Fitting a nanobody to a bacterial putative esterase

This site on a bacterial putative esterase poses a mixed chemical problem: nonpolar side chains on a helix and neighbouring strands lie among charged residues and exposed backbone. A binder must cover the oily surface without stranding polar groups away from water.

Target sequence: MGHIGIEFIEKGSDFLRATLPVDQRTVQPMGILHGGASVVLAETLGSVASHLAIDDTHYAVGLEINANHIKSAREGLVTGMVTTVHLGKRTHVWDISIRNGKNQLICVSRLTMAILVVS

Starting nanobody: DVQLVESGGGLVQPGGSLRLSCAASGFISSVKSMGWFRQAPGKEREFIGAILSIGDTTYYEVSEKGRFTISRDNSKNTLYLQMNSLRPEDTAVYYCAASRRVNLGNDYPYWGQGTLVTVSS

Predicted starting complex, target first:
């Protein structure tokens, strides 16, 4: 959700980067970034990436996402980066890494988007 | 079609703030991105930033440095640009734009008429 503070900060030919704040909106009761918030960031990155890669005769919907939570984050921003694994006609597969301010890996995710024809 | 009407421009002193509004109407259900641009006299039109329907996520052009904030009220189909710490260099006509594609600053197909912001003492 945009109201948890996701902001795109960099776009390139084969990647996107976005930040998510670690604050009261995104932490679990123990004060650590909620794993679900990381998944929202990952899905947002891949969904935007797919929509940038297709024209208006198609649209993309999430089909599957997985995530492994590695290190924790308690404050500041985490940065997600999405890169391409596969850009097929009917599916896109995206690789997302999320890192804290010390550049430590806090989450790795793979997202599959289904590419559908606008009817 | 998509119709866009900007409002909220005017004269403001340096250091002041303004909030611009852009009311969207027409066939807006498929709009995937909206953006703000500005054009100062004698200069090329400049992209400020955009908001995407996907997660209401934002993208800002680096030159804005945190002084401008884009937000959207989906219940009113209205895009906002909050401008703080205004400088004389911010004097420009400000334009709202919309696209049916995800668009982070490329040429947008739908445009408002613009609203003038003058920053002067």
């Amino acid at each position: 959700m945009g109201h948890i503070g996701i902001e795109f900060i960099e776009k390139g030919s084969d990647f996107l980067r976005a930040t998510l704040p670690v604050d009261q909106r995104t932490v679990q009761p123990m004060g650590i970034l909620h794993g679900g918030a990381s998944v929202v960031l990952a899905e947002t990155l891949g969904s935007v990436a797919s929509h940038l890669a297709i024209d208006d005769t198609h649209y993309a919907v999430g089909l599957e996402i997985n995530a492994n939570h590695i290190k924790s984050a308690r404050e500041g921003l985490v940065t997600g980066m999405v890169t391409t694994v596969h850009l097929g006609k009917r599916t896109h597969v995206w690789d997302i890494s999320i890192r804290n301010g010390k550049n430590q890996l806090i989450c790795v995710s793979r997202l599959t988007m289904a590419i559908l024809v606008v009817s | 079609d998509v119709q866009l009407v900007e409002s909220g421009g005017g004269l403001v002193q340096p250091g002041g703030s303004l909030r611009l509004s852009c009311a969207a109407s027409g066939f807006i259900s498929s709009v995937k991105s909206m953006g703000w641009f500005r054009q100062a006299p004698g200069k090329e039109r400049e992209f400020i930033g955009a908001i995407l329907s996907i997660g209401d996520t934002t993208y800002y052009e680096v030159s804005e440095k945190g002084r401008f904030t884009i937000s959207r009220d989906n219940s009113k189909n209205t895009l906002y640009l909050q401008m703080n710490s205004l400088r004389p260099e911010d004097t420009a006509v400000y334009y709202c734009a919309a696209s049916r594609r995800v668009n982070l600053g490329n040429d947008y197909p739908y445009w408002g008429q613009g609203t003038l912001v003058t920053v002067s003492s």

All structures and outcomes here are computed predictions, not laboratory measurements. Numbering runs sequentially along each chain rather than by antibody convention. The starting nanobody, which meets the target mainly through its CDR2 and CDR3 loops, is the first working design. Each mutant is made from the current working design and compared with it.

1. Problem: How does K32L+Y59Q+R101K fare? Solution: It is a far poorer predicted binder and is dropped. In the working design, binder Tyr59 rests against target Phe8 and Lys11, binder Arg101 hydrogen-bonds to the backbone of target Ile54, and binder Lys32 grazes target His51. The mutant cannot be placed reliably, so blaming the lost aromatic ring or guanidinium group is only an inference.

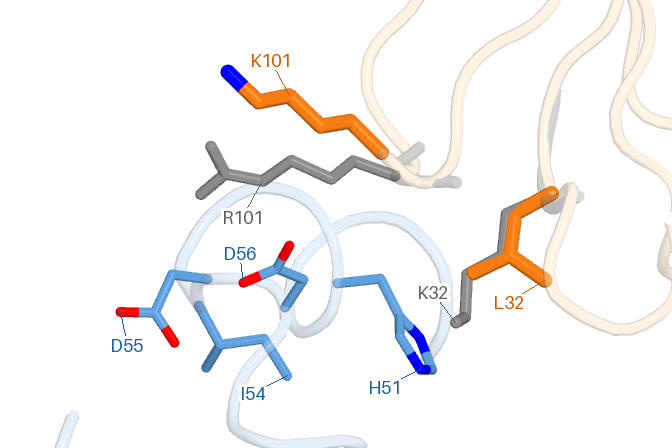
R101K and K32L laid onto the working design's pose near target His51, Ile54 and Asp55, with old side chains gray, new ones orange and target residues blue. The close-ups each come from a single predicted structure, whose polar contacts are dashed; the description keeps to bonds found in a majority of the models.

2. Problem: What does D56F+T57P+R101K do? Solution: The mutant is far inferior by the score, with no dependable binding arrangement. Binder Thr57 originally lies against target Ile6 and Phe8, while binder Asp56 skims target Gly2. Proline restricts the backbone and may distort the adjacent hydrogen bond between binder Thr58 and target Phe8.

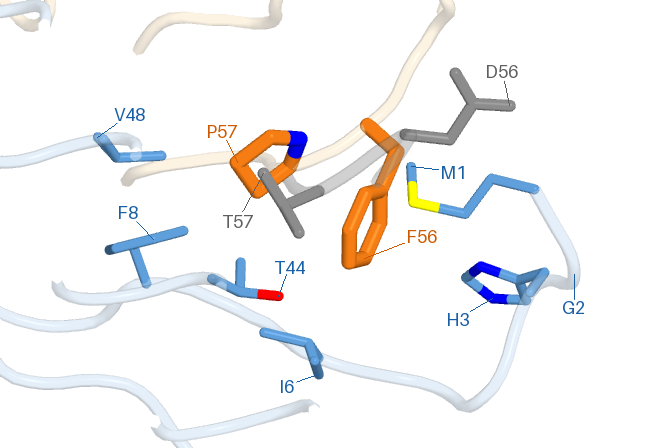
T57P and D56F with target Gly2, Ile6 and Phe8.

3. Problem: How does I54V+D56A+T57K compare? Solution: Predicted binding is much poorer, and the mutant's placement is uncertain. Valine shortens binder Ile54, which meets target Val48 and His51, and lysine brings a long, charged chain to the position facing target Ile6 and Phe8. Either could spoil nonpolar packing.

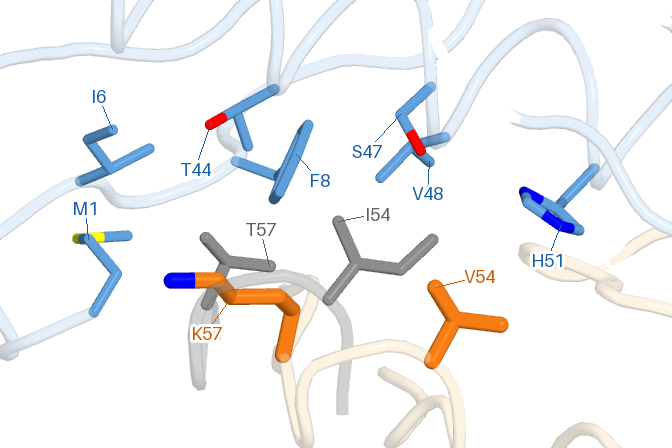
T57K and I54V with target Ile6, Phe8, Val48 and His51.

4. Problem: What follows from D56Q+T57Q+L104W? Solution: By the score, it is greatly inferior. Binder Leu104 normally touches target Lys11 and Leu52, and its backbone hydrogen-bonds to that lysine. Tryptophan may be too bulky there, as may glutamine at binder position 57, but no trustworthy complex emerges to show it.

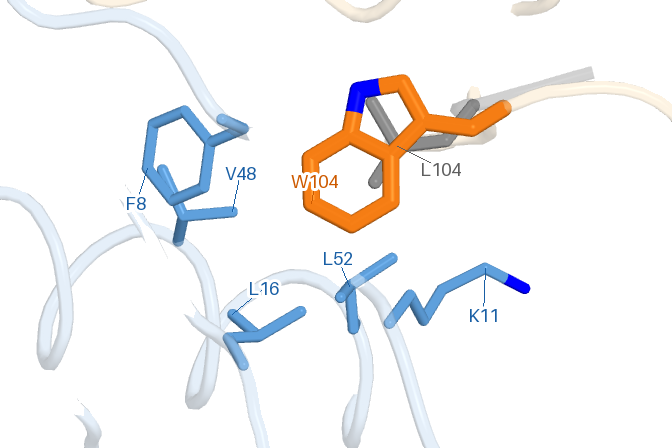
L104W with target Phe8, Lys11, Leu16 and Leu52.

5. Problem: Where does I54D+G55N+D56G stand? Solution: It is a much poorer predicted binder, without a settled position on the target. Aspartate puts a charge where binder Ile54 covers target Val48, probably a costly place to shed water. Replacing binder Gly55 may also disturb its backbone hydrogen bond to target Gly2.

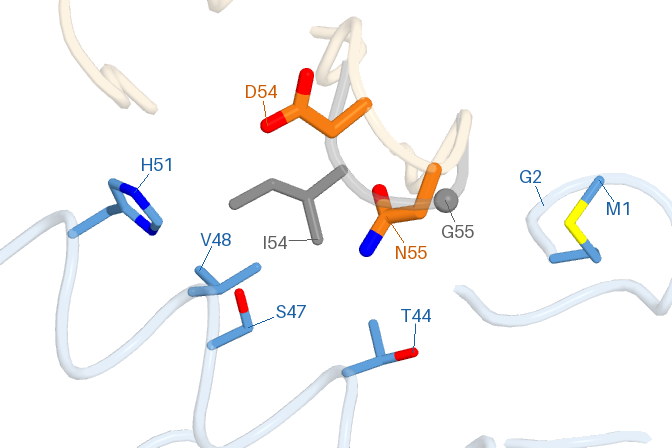
I54D and G55N laid onto the working design's pose near target Gly2, Val48 and His51.

6. Problem: What is the effect of G55I+T57L? Solution: This mutant is inferior by the score. Binder Leu57 keeps the contacts with target Ile6 and Phe8 and adds Thr44. However, binder Ile55 merely touches target Gly2 where glycine makes a hydrogen bond, and binder Ile54 loses target Val48. Extra bulk seems to gain one contact at the expense of its neighbours' fit.

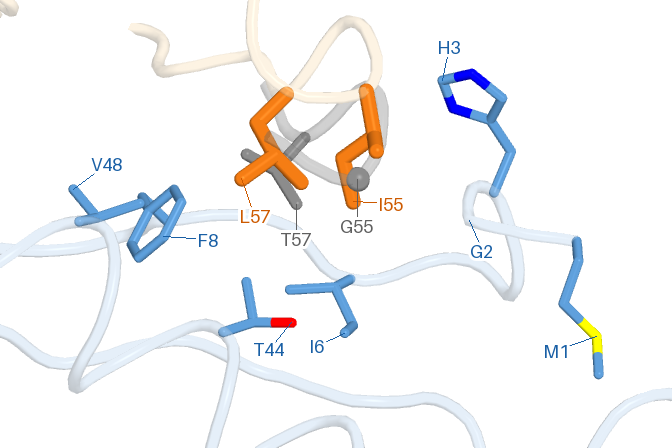
T57L and G55I with target Gly2, Ile6, Phe8 and Thr44.

7. Problem: How does D56R+R101E+L104E perform? Solution: It is far poorer as a predicted binder, and its contacts cannot be assigned. Unlike binder Arg101, glutamate cannot donate a side-chain hydrogen bond to the target backbone, and target Asp55 and Asp56 may repel it. L104E also puts a charge where leucine meets target Leu52.

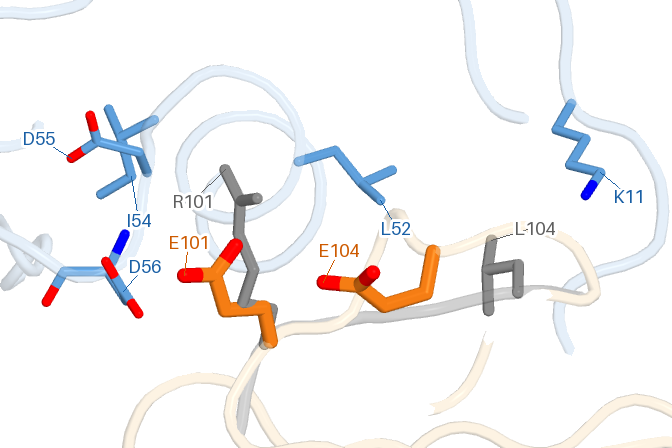
L104E and R101E laid onto the working design's pose near target Lys11, Leu52, Asp55 and Asp56.

8. Problem: What happens with I54F+Y59M+V102Y? Solution: The result is far inferior by the score. Binder Ile54 and Val102 sit against the target helix on either side of its His51, where aromatic rings may not fit. Methionine also removes the ring beside target Phe8. Without a reliable placement, these explanations remain tentative.

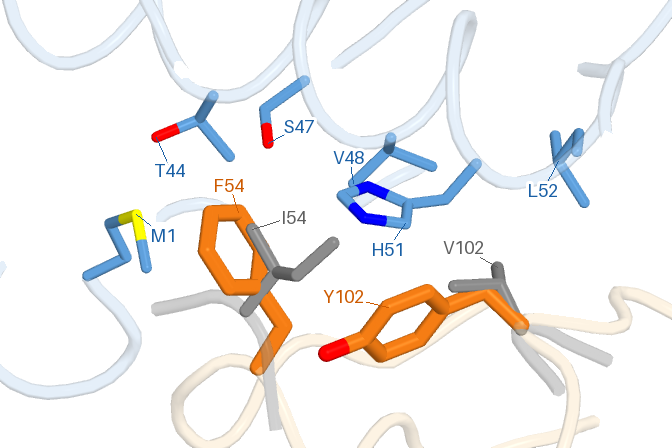
I54F and V102Y with target Val48, His51 and Leu52.

9. Problem: How does K32H+T58H+Y59R turn out? Solution: A much poorer predicted binder results, with no well-defined docking, so the starting nanobody remains the working design. Binder Thr58 bonds to target Phe8 through backbone atoms, which histidine retains. Arginine replacing binder Tyr59 near the positive target Lys11 is a plausible liability, though it is not tested alone.

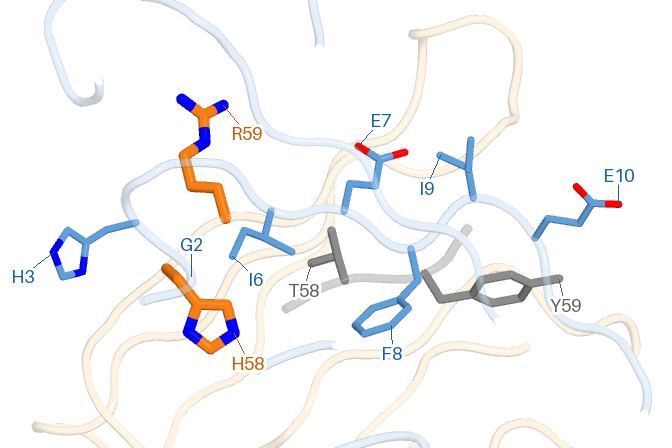
Y59R and T58H laid onto the working design's pose near target Ile6, Glu7 and Phe8.

10. Problem: What does D56G+T57A+R100Y do? Solution: It is far superior by the score and becomes the working design. Binder Gly56 makes a backbone hydrogen bond to target His3, and binder Ala57 keeps the contacts with target Ile6 and Phe8. Binder Thr58 gains a backbone bond to target Ile6, binder Ile54 reaches target Thr44, and binder Arg101 reaches target Asp56. Smaller side chains may let CDR2 settle closer to the target strand. Binder position 100 has no steady contact before or after, but its share cannot be separated.

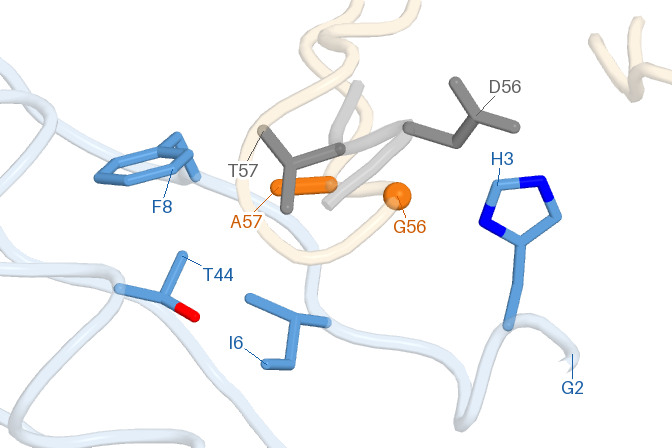
T57A and D56G with target His3, Ile6 and Phe8.

11. Problem: How does A57I+Y59W compare? Solution: Predicted binding is far poorer, and no credible complex forms in the prediction. Branched isoleucine may crowd target Ile6 and Phe8 where binder Ala57 fits. Equally, tryptophan may overfill the space binder Tyr59 occupies beside target Phe8 and Lys11.

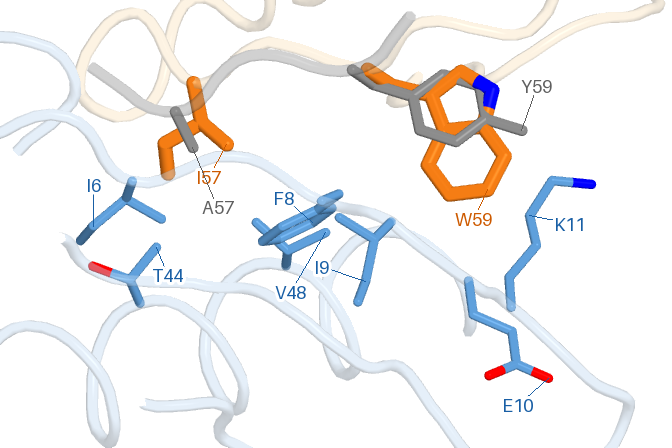
A57I and Y59W with target Ile6, Phe8 and Lys11.

12. Problem: What follows from I54V+G55N? Solution: It is a poorer predicted binder. Binder Ile54 spans target Thr44, Ser47, Val48 and His51, whereas valine keeps only Thr44 and Val48. Binder Asn55 replaces glycine's glancing contacts with a hydrogen bond to target Thr44, which apparently does not repay the lost packing.

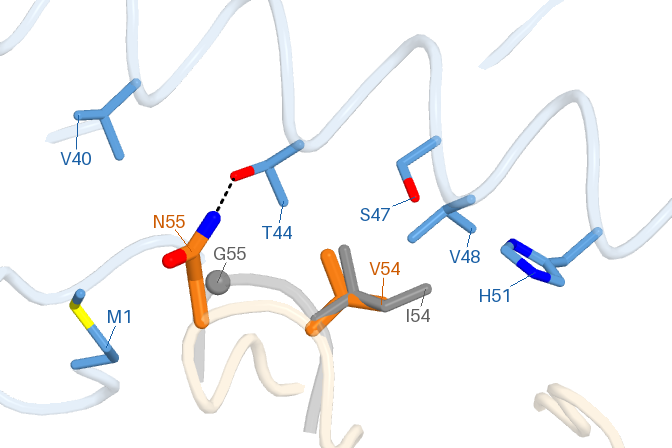
I54V and G55N with target Thr44, Ser47, Val48 and His51.

13. Problem: Where does T58Y+R101E+V102I stand? Solution: By the score it is far inferior, and the binder shifts on the target. Binder Tyr58 preserves the backbone bonds, and binder Ile102 still touches target His51 and Leu52. Binder Glu101, however, loses arginine's hydrogen bond and sits near target Asp56, making charge repulsion a likely contributor.

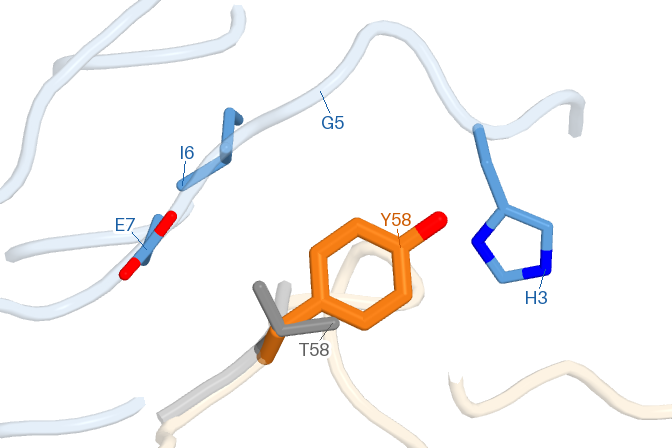
T58Y with target His3, Gly5, Ile6 and Glu7.

14. Problem: How does S29A+N103T+N106T fare? Solution: This is a better predicted binder, and its edits are carried forward. None of the original residues contacts the target steadily, and among their replacements only Thr103 brushes target Leu52. Yet binder Leu104 gains target Phe8, Leu16 and Val48, suggesting that CDR3 reseats. Meanwhile, binder Lys32 loses target His51, and binder Arg101 loses its packing against target Asp55 and Asp56.

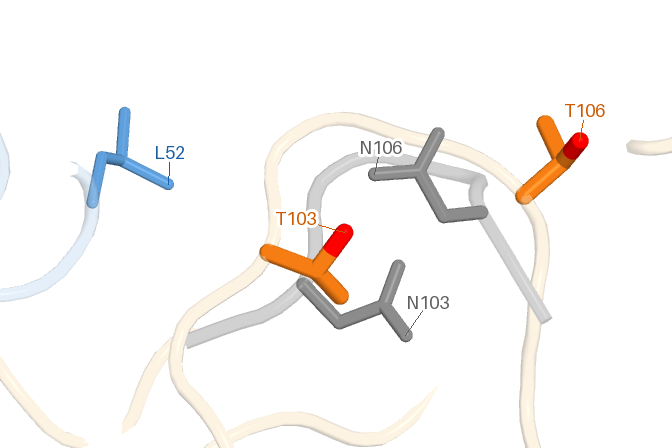
N103T and N106T with target Leu52.

15. Problem: What happens with I54T+A57S+L104F? Solution: The mutant is greatly inferior by the score and is set aside. Binder Thr54 holds none of isoleucine's helix contacts steadily, perhaps because it is shorter and more polar. Binder Ser57 still meets target Ile6 and Phe8, but binder Phe104 loses target Leu16, and binder Leu52 loses target Phe8. Added contacts from binder Tyr59 and Arg101 apparently cannot compensate.

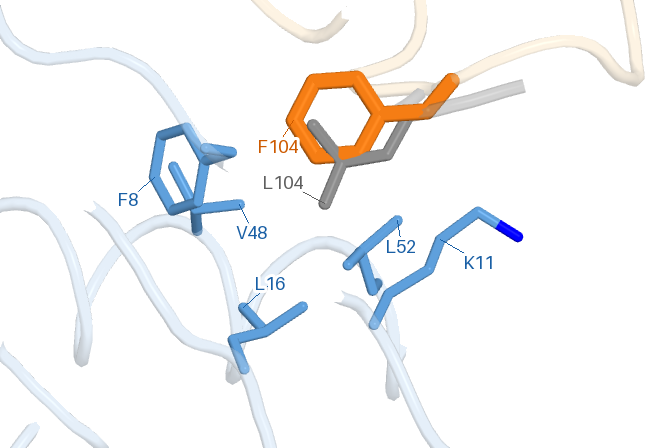
L104F with target Phe8, Lys11, Leu16, Val48 and Leu52.

16. Problem: What is the effect of K32A+S33A? Solution: It is superior by the score and becomes the working design. Neither CDR1 position touches the target steadily before or after, and binder Gly56 loses its hydrogen bond to target His3. The contacts do not explain this gain.

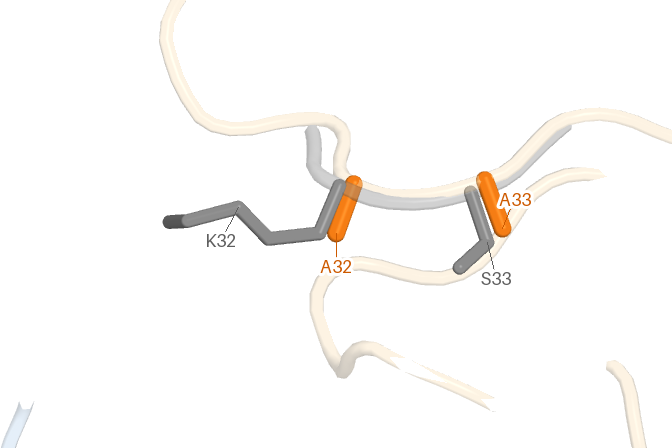
K32A and S33A, with no target residue close enough to draw.

The best design overall carries S29A+K32A+S33A+D56G+T57A+R100Y+N103T+N106T. It is a far better predicted binder than the start, with a confidently modelled interface.

Final sequence: DVQLVESGGGLVQPGGSLRLSCAASGFIASVAAMGWFRQAPGKEREFIGAILSIGGATYYEVSEKGRFTISRDNSKNTLYLQMNSLRPEDTAVYYCAASYRVTLGTDYPYWGQGTLVTVSS

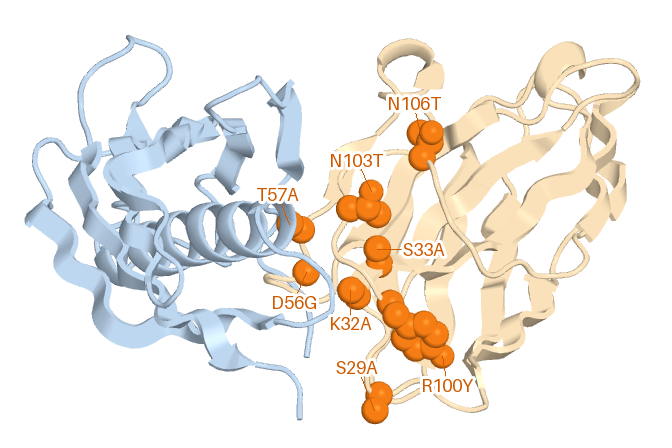
The whole final complex, with the target pale blue, the binder pale orange and side chains that differ from the start as orange spheres.

Because every mutant combines edits, preferences at single positions are inferences. The predictions favor medium-sized aliphatic side chains over the nonpolar surface: binder Ile54 along the target helix, binder Leu52 against target Phe8 and Val48, binder Val102 against target His51, and binder Leu104 among target Phe8, Lys11, Leu16, Val48 and Leu52.

They also favor a compact Gly55, Gly56 and Ala57 stretch in the binder, leading into backbone bonds from binder Thr58 to target Ile6 and Phe8. Positive groups suit the acidic edges: binder Arg101 bonds to the backbone of target Ile54 beside target Asp56, and binder Lys65 forms a salt bridge with target Glu7, which binder Tyr60 also touches.

The predictions argue against bulk at binder positions 55 and 57, a shorter, polar or aromatic residue at 54, an acid at 101, and an aromatic or acidic residue at 104. Keeping binder Tyr59 is also prudent, since every mutant that replaces it is a far poorer predicted binder.